# A helical minibinder against a bacterial alpha/beta hydrolase

The binder covers a surface of a bacterial alpha/beta hydrolase where arginine and lysine side chains lie alongside exposed hydrophobic ones. It has 74 residues, with three helices and a loop between the first two that also reaches the target.

Target sequence: MFRKLLLALMLAALAVPEARAQPQEETVVLLHGLIRSHRSMAKMERALQQAGYRTCNIGYPSRRHTVGVLAREHILPEIESCAPEGPVHFVTHSLGGILVRVLAEEGQLPRMGRVVMLGPPNQGSEVVDAVGSWWLFGKLNGPAGGELGTGPDSVPNTLGPATFEVGVIAGTRSINWINSSLIDGRDDGKVSVERARLEGMQDFIEVPSTHTFMMRSGRVIRQALHFLEAGQFDRGES

Starting binder sequence: SRFFNDVYNFLRGEFFIPYEDQQPDEEDREEFRADARDVLRDLIEDFENDPNSDSEEIQEYLEDLRRLLRQLRQ

Co-folded model of the target and the binder:
């Protein structure tokens, strides 16, 4: 009697899955936006690590080079060094999403997993149209900032639709992408929301967050994690 | 000066949060201030290396930028 009961308790304990502690083999690359640094992505990075991902939080000199140079010469080598194997996911802020689009269109990202873009200027930014020729704008935002207008020759508008699984999160409180305090109050979250859309995207949501701090919002972080796991955003329903 | 105000307002615009329920915490603010200090250091280096760096105009810009950088260190 007792030995059969003890064996049953031991078998029940062995039936509990131990696979929950298995190492995560997937990597998430984090790309900060224009003017910022890898510091801006640190909170998102910690949450991804806590969820079991490896992370590559890449700093790059966003104010110093064109979009193309940043993508090919600063981002791509870091990805190859930090994530040499397995699926490579991305969580990007602002300009960072455009860098992924450049590399993906050029066929440089063969192991792409899922991409979450936070506040991306996928169709350009009207802020750049308004003040892109101002000398201080050029000094603060650099050559890449000047390439993000809404015209047909801007970098975002010369790129094709998404050929990868991407979710876009747009902030509705303020898309303060180029520091709107230097602009005639053309900080319109509605316009930026529309221009965040990307043809071929898997999912799109709006969150009540500012552009500057959206990557630090608990809600945005949870949605990014959910999209990486499920391929769609969590609307909490059904 | 106008230059001082333009740079100050550019940097301050990153702190503008119109909604009380989305105020950044102190870690978020310090990480932003660190990035802002890096921008100011880059600008100071750029003006120091300008071919006309000894002109009165460039020296006034440098004075303004150094003052802003001190303010961000508290």
């Amino acid at each position: 009697m007792f030995r059969k009961l003890l064996l049953a308790l031991m078998l029940a304990a062995l039936a509990v899955p131990e696979a929950r502690a298995q190492p995560q083999e997937e990597t998430v690359v984090l790309l900060h936006g224009l003017i910022r640094s890898h510091r801006s992505m640190a909170k998102m990075e910690r949450a991804l690590q806590q969820a079991g991902y490896r992370t590559c939080n890449i700093g790059y000199p966003s104010r110093r080079h064109t979009v193309g140079v940043l993508a090919r010469e600063h981002i791509l080598p870091e990805i190859e060094s930090c994530a040499p194997e397995g699926p490579v996911h991305f969580v990007t802020h602002s300009l960072g999403g455009i860098l992924v689009r450049v590399l993906a269109e050029e066929g440089q990202l063969p192991r792409m997993g899922r991409v979450v873009m936070l506040g991306p200027p996928n169709q350009g930014s009207e802020v750049v149209d308004a003040v892109g020729s101002w000398w201080l704008f050029g000094k603060l935002n650099g050559p890449a900032g000047g390439e993000l207008g809404t015209g047909p020759d801007s970098v975002p508008n010369t790129l094709g639709p998404a050929t990868f699984e991407v979710g876009v999160i747009a902030g509705t409180r303020s898309i303060n992408w180029i520091n709107s305090s230097l602009i005639d109050g053309r900080d319109d979250g509605k316009v930026s929301v529309e221009r965040a859309r990307l043809e071929g995207m898997q999912d799109f949501i709006e969150v009540p967050s500012t552009h500057t701090f959206m990557m630090r919002s608990g809600r945005v972080i949870r949605q990014a994690l959910h999209f990486l796991e499920a391929g769609q955003f969590d609307r909490g329903e059904s | 000066s106008r230059f001082f105000n333009d740079v100050y307002n550019f940097l301050r615009g990153e702190f503008f949060i119109p909604y009380e329920d989305q105020q950044p915490d102190e870690e978020d603010r310090e990480e932003f201030r660190a990035d802002a200090r890096d921008v100011l250091r880059d600008l100071i280096e750029d003006f120091e290396n300008d071919p006309n760096s000894d002109s009165e105009e460039i020296q006034e810009y440098l004075e303004d930028l150094r003052r802003l950088l001190r303010q961000l260190r508290q």

All structures and binding effects described here are computed, and none is measured. Three-letter names such as Arg39 always denote target residues, while binder residues are spelled out or given by position. Each design makes two replacements in the parent sequence, the best one so far, and these are carried forward only where stated.

## Helices 1 and 2 along the target face

With glutamate 27 to leucine and aspartate 35 to threonine, both in helix 2, predicted binding goes down. Leucine cannot keep the glutamate's salt bridge to Arg46. Threonine rests against Ile35, giving up the aspartate's salt bridges to Arg36 and Arg39 and its hydrogen bonds to Ser37. Removing negative charge beside these arginines is a likely cost.

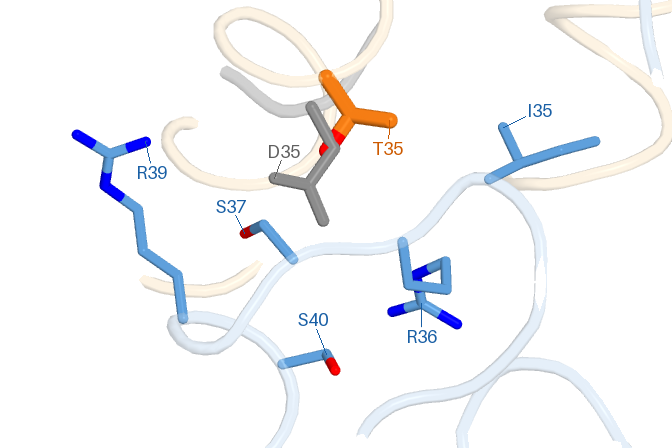
Aspartate 35 to threonine near Ile35, Arg36, Ser37 and Arg39, with the old side chain gray, the new one orange and target residues blue. The close-ups each come from a single predicted structure, whose polar contacts are dashed; some don't hold up in repeat predictions, and the text doesn't count them.

In the variant with phenylalanine 10 to methionine and aspartate 46 to alanine, the modelled hold on the target is weaker. The helix 1 ring lies against Ile35 and Leu140, whereas methionine finds no lasting partner, and nearby contacts with Trp134 and Leu136 lapse. In helix 2, alanine touches Lys139 but forfeits the salt bridge to Arg64.

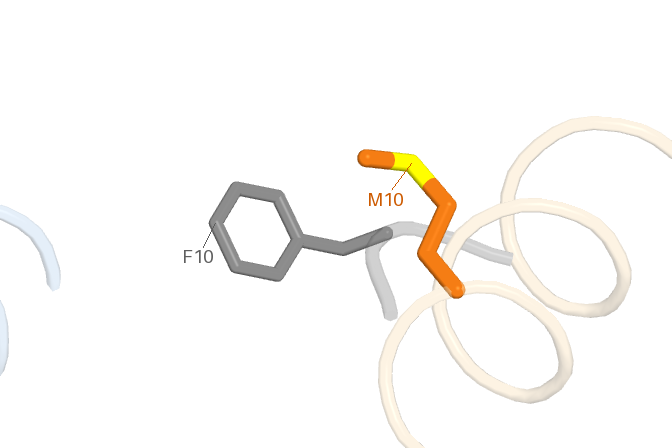
Phenylalanine 10 to methionine, with the old binder overlaid on the new pose and no target residue near enough to draw.

The design with alanine 34 to serine and leucine 43 to alanine, both in helix 2, loses predicted affinity. Serine turns a simple contact with Arg39 into a hydrogen bond. The leucine leans on Lys139, but the shorter alanine only grazes Leu140, so lost packing may outweigh the polar gain.

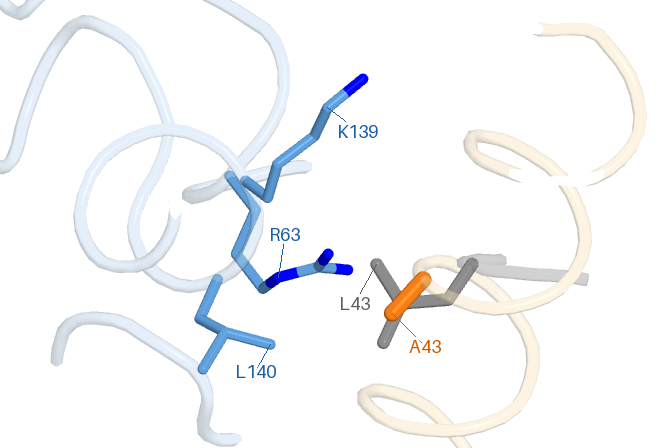
Leucine 43 to alanine, shown with Arg63, Lys139 and Leu140.

Modelling suggests that, upon replacing phenylalanine 3 with threonine and glutamate 31 with lysine, the binder loses much of its affinity. Threonine trades Trp135 for Trp134. Lysine cannot form the salt bridge to Arg216 and brings positive charge beside Arg39, which is probably unfavorable. The binder also moves, taking phenylalanine 10 off its hydrophobic partners.

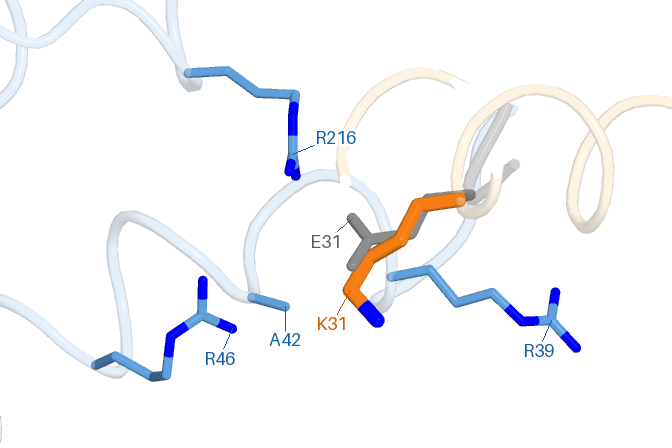
Glutamate 31 to lysine among Arg39, Ala42, Arg46 and Arg216.

With phenylalanine 3 to methionine and aspartate 42 to asparagine, computed binding falls. Methionine preserves the contact with Trp135. Asparagine resembles aspartate in shape but is neutral, and the salt bridges from helix 2 to Arg63 and Arg64 disappear, making lost charge the more evident explanation.

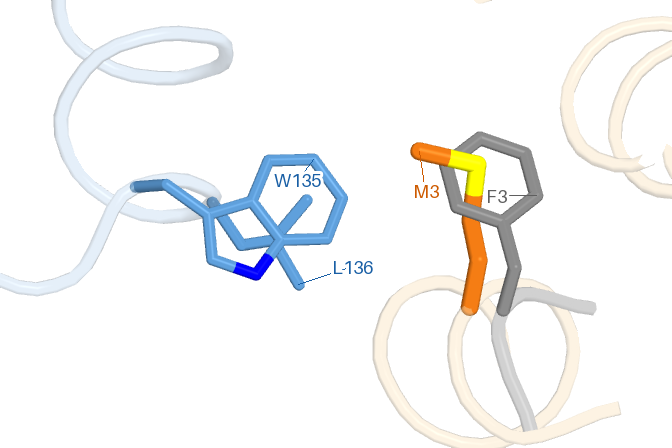
Phenylalanine 3 to methionine beside Trp135 and Leu136.

In the variant with phenylalanine 10 to leucine and aspartate 35 to tyrosine, the predicted hold is weaker. The binder repositions, and leucine meets Ile178 instead of Ile35 and Leu140. Tyrosine takes over those partners and hydrogen-bonds to the Leu140 backbone, but this apparently does not make up for the aspartate's polar network around Ser37.

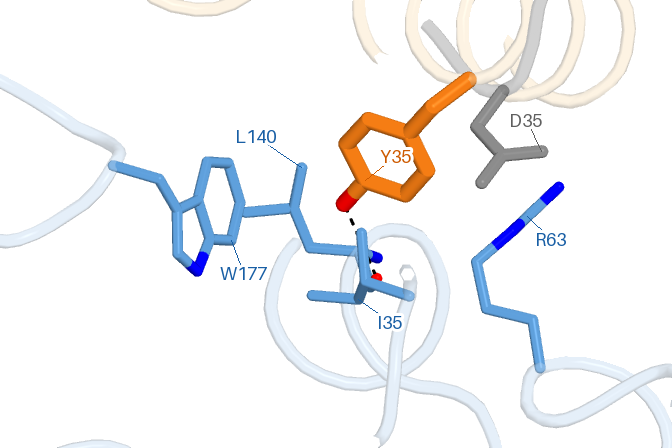
Aspartate 35 to tyrosine near Ile35, Arg63, Leu140 and Trp177, with the old binder overlaid on the new pose.

The design with glutamate 14 to alanine and aspartate 42 to phenylalanine loses modelled affinity. Alanine drops the hydrogen bond from helix 1 to Thr212. Phenylalanine lies against Arg63 and Arg64 without balancing their charge, again suggesting that position 42 needs an acid.

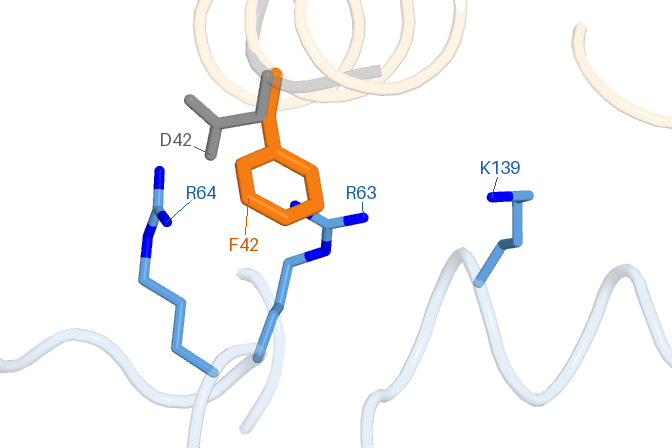
Aspartate 42 to phenylalanine beside Arg63, Arg64 and Lys139.

Upon replacing glutamate 14 with lysine and glutamate 31 with aspartate, the binder is predicted to gain affinity. Lysine gives up the Thr212 hydrogen bond and only brushes Ile175. The shorter acid at position 31 keeps the Arg39 contact and the Arg216 salt bridge, while glutamate 27 newly rests against Lys43. These contacts do not clearly explain the gain. Both replacements enter the parent sequence.

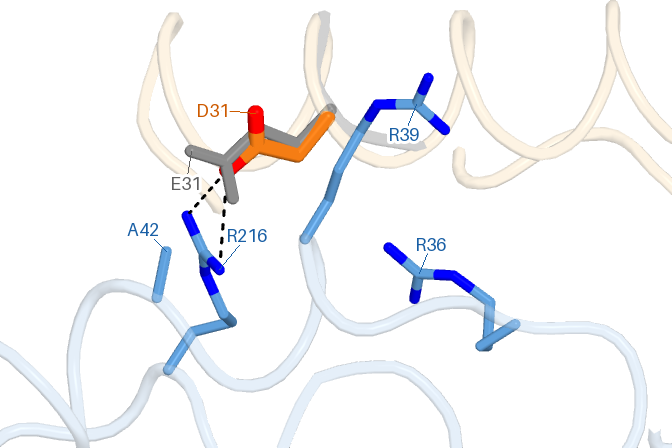
Glutamate 31 to aspartate among Arg36, Arg39, Ala42 and Arg216.

## The binder loop and the surrounding helices

With glutamine 22 to isoleucine and aspartate 31 to valine, predicted binding stays about level. In the loop, hydrogen bonds to the Pro208 backbone and Ser209 give way to packing against Thr210. Valine keeps Arg39 but loses the Arg216 salt bridge. New contacts from lysine 14 to Leu34, Ile35 and Arg36 may compensate. The parent is retained.

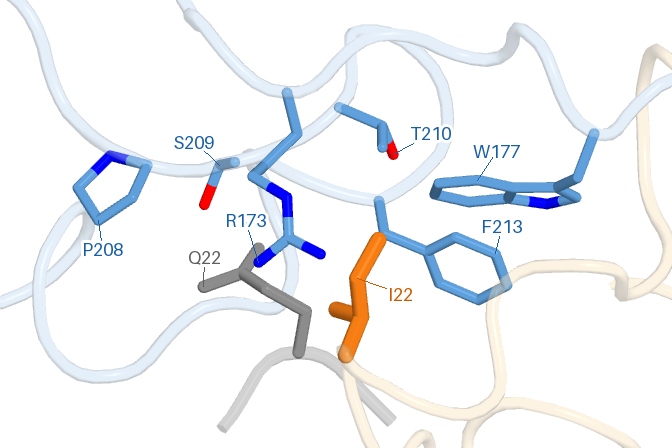
Glutamine 22 to isoleucine near Pro208, Ser209, Thr210 and Phe213.

In the variant with aspartate 21 to glutamate and proline 24 to threonine, the computed hold is far weaker. Although its charge is unchanged, position 21 loses its salt bridge to Arg173. Threonine leaves Phe213, against which the proline sits, and the binder settles differently. Losing a nonpolar contact with this aromatic ring may contribute.

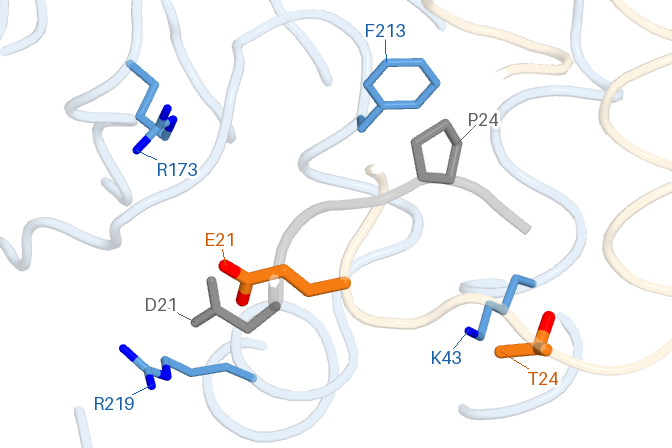
Aspartate 21 to glutamate and proline 24 to threonine, with Lys43, Arg173, Phe213 and Arg219.

The design with phenylalanine 3 to tyrosine and valine 39 to leucine roughly keeps its predicted affinity. Tyrosine only skims Leu136 and Leu140, whereas phenylalanine lies against Trp135 and Leu136. In helix 2, the larger leucine adds Ile35 and Leu140 to the existing Arg63 contact. Gain and loss may cancel, and neither replacement is kept.

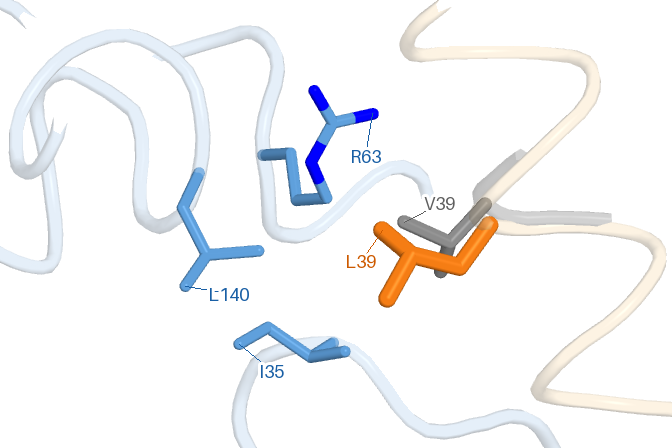
Valine 39 to leucine beside Ile35, Arg63 and Leu140.

Modelling suggests that, upon replacing tyrosine 19 with proline and aspartate 28 with isoleucine, the binder loses a great deal of affinity. Proline abandons Arg173 and may constrain the loop backbone. Isoleucine, in helix 2, still touches Arg216 but loses the Phe213 contact and the salt bridges to Lys43 and Arg216. Neighboring acids at positions 21 and 25 also lose their partners.

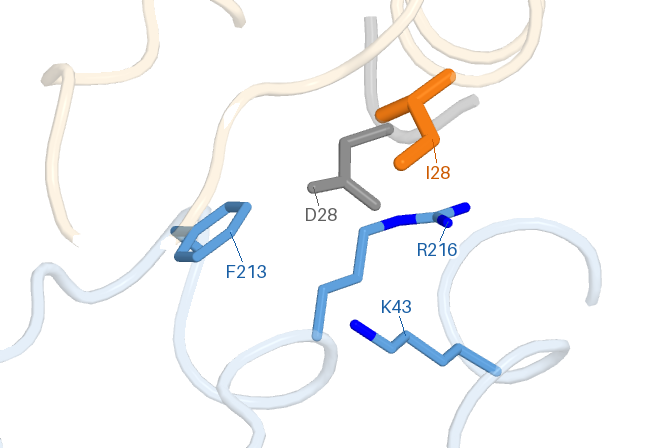
Aspartate 28 to isoleucine among Lys43, Phe213 and Arg216.

With aspartate 28 to glutamate and aspartate 31 to glutamine, predicted binding goes down. The longer acid keeps Arg216 but misses Lys43 and Phe213, suggesting that reach matters at position 28. Glutamine also loses its position's salt bridge to Arg216, although the valine design tolerates that loss.

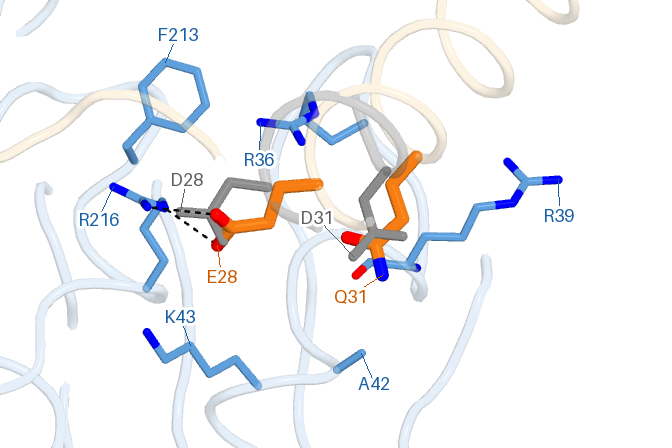
Aspartate 28 to glutamate and aspartate 31 to glutamine, with Arg39, Lys43, Phe213 and Arg216.

In the variant with glutamate 27 to aspartate and tyrosine 61 to glutamate, the modelled hold is weaker. Aspartate seems too short to maintain the Lys43 contact or the salt bridges to Arg46 and Arg216. In helix 3, an aromatic ring against Trp135 becomes a charged group that hardly reaches it.

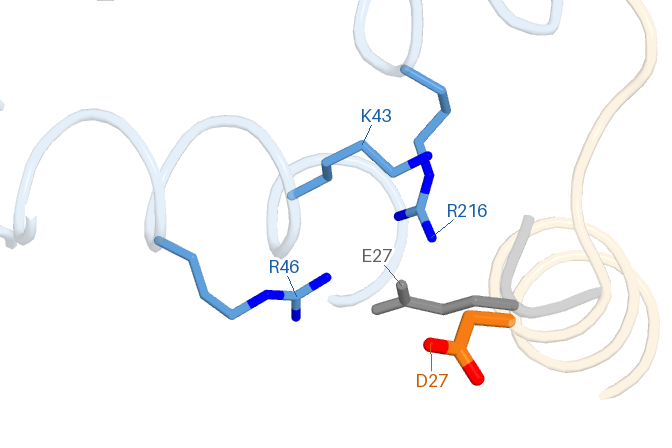
Glutamate 27 to aspartate near Lys43, Arg46 and Arg216.

The design with phenylalanine 16 to methionine and proline 24 to isoleucine has about the same predicted affinity. Loop position 16 loses only a marginal contact with Ile175. Isoleucine, unlike threonine, stays against Phe213, so a nonpolar side chain may suffice without the proline ring. The parent is unchanged.

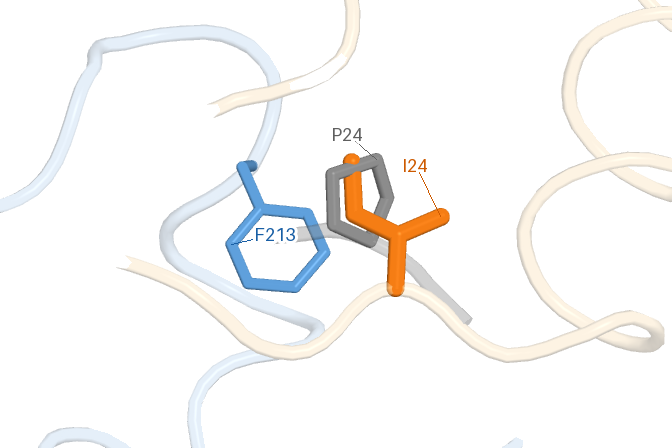
Proline 24 to isoleucine beside Phe213.

Upon replacing glutamate 20 with aspartate and arginine 37 with isoleucine, the binder is predicted to gain affinity. The glutamate has no stable partner, but aspartate nestles against Ser209 and Phe213 and hydrogen-bonds to the Thr210 backbone. Position 37, in helix 2, makes no lasting target contact in either form. The binder reseats, releasing Arg173 while glycine 13 engages Thr212 and lysine 14 engages Leu34 and Ile35. The aspartate offers the more visible explanation, though neither replacement is tested alone. Both enter the parent sequence.

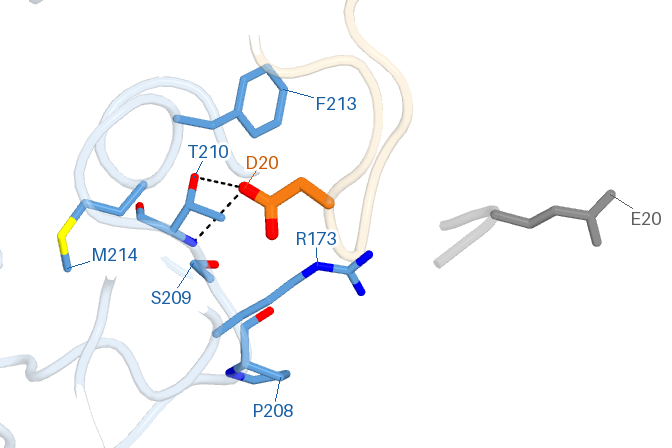
Glutamate 20 to aspartate near Ser209, Thr210 and Phe213, with the old binder overlaid on the new pose.

With glycine 13 to arginine and aspartate 42 to glutamate, computed binding stays roughly where it is. In helix 1, the backbone hydrogen bond to Thr212 gives way to glancing contacts with Asp187 and Thr212. Glutamate loses Arg64 but keeps a salt bridge to Arg63, consistent with a need for negative charge here. Neither replacement is adopted.

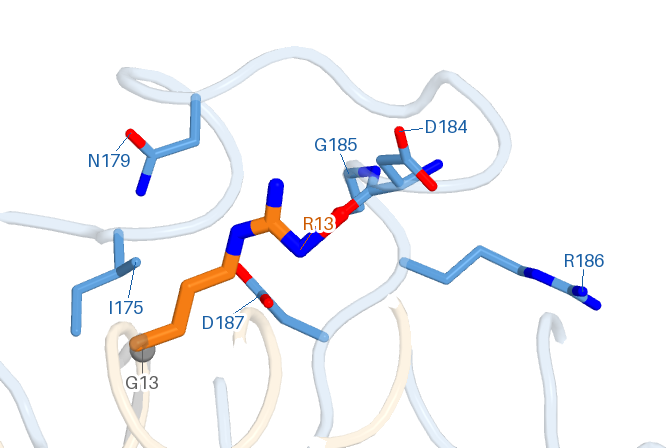
Glycine 13 to arginine near Ile175, Asn179 and Asp187.

In the variant with glycine 13 to arginine and glutamine 22 to phenylalanine, the predicted hold is much weaker. Arginine makes no lasting contact. Phenylalanine stays against Phe213 but loses the glutamine's hydrogen bond to the Gly218 backbone. The binder moves, and helix 1 loses contacts with Ile35, Trp134 and Trp135. Since arginine is tolerated in the preceding design, the bulky ring or the combination is the likelier cause.

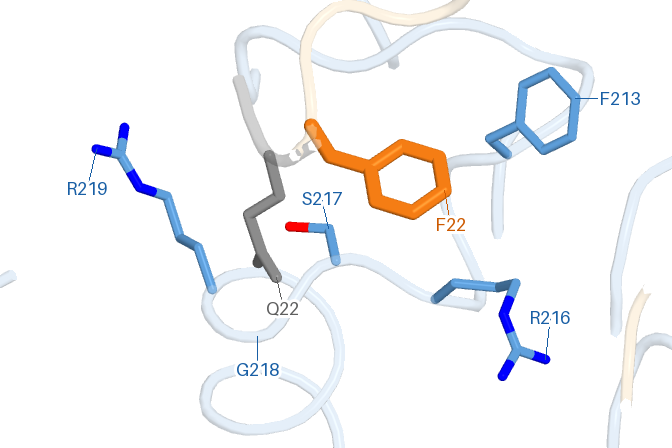
Glutamine 22 to phenylalanine near Phe213, Arg216, Gly218 and Arg219.

## The interface as a whole

The best design carries glutamate 14 to lysine, glutamate 20 to aspartate, glutamate 31 to aspartate and arginine 37 to isoleucine. Its predicted binding is far better than that of the starting binder, and its interface is modelled with confidence.

Final binder sequence: SRFFNDVYNFLRGKFFIPYDDQQPDEEDREDFRADAIDVLRDLIEDFENDPNSDSEEIQEYLEDLRRLLRQLRQ

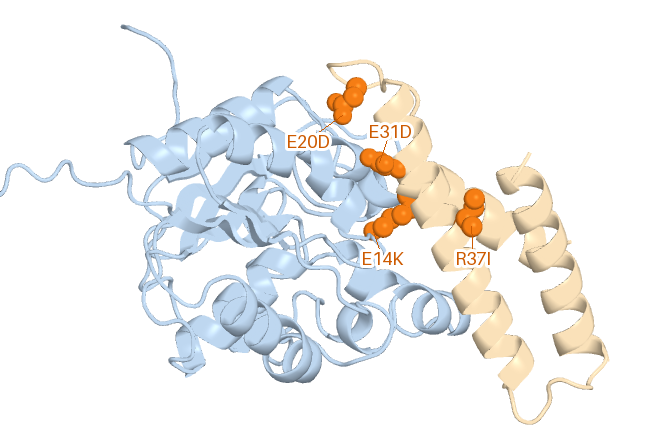
The final complex, with the target pale blue, the binder pale orange and side chains that differ from the start as orange spheres.

Because replacements come in pairs, preferences at single positions are inferences. The predictions favor an acidic face on helix 2: glutamate 27 toward Arg46, aspartate 28 between Lys43 and Arg216, aspartate 35 at Ser37 and Arg39, and acids at 42 and 46 toward Arg63 and Arg64. Length appears to matter at 27 and 28, while 42 accepts either acid. The best design has aspartate at 31, though valine is tolerated.

They also favor large hydrophobic side chains over Ile35, Trp135, Leu136 and Leu140, supplied by phenylalanines 3 and 10, leucine 43 and tyrosine 61. Around Phe213, the preferred loop has aspartate at 20, glutamine at 22 and a nonpolar residue at 24. Lysine 14 meets Leu34 and Ile35 despite the like charge of nearby Arg36.

The changes to avoid, on these predictions, are neutralizing the acids at 27, 28, 35, 42 or 46, placing lysine at 31, shrinking the hydrophobic anchors, and introducing proline at 19 or phenylalanine at 22.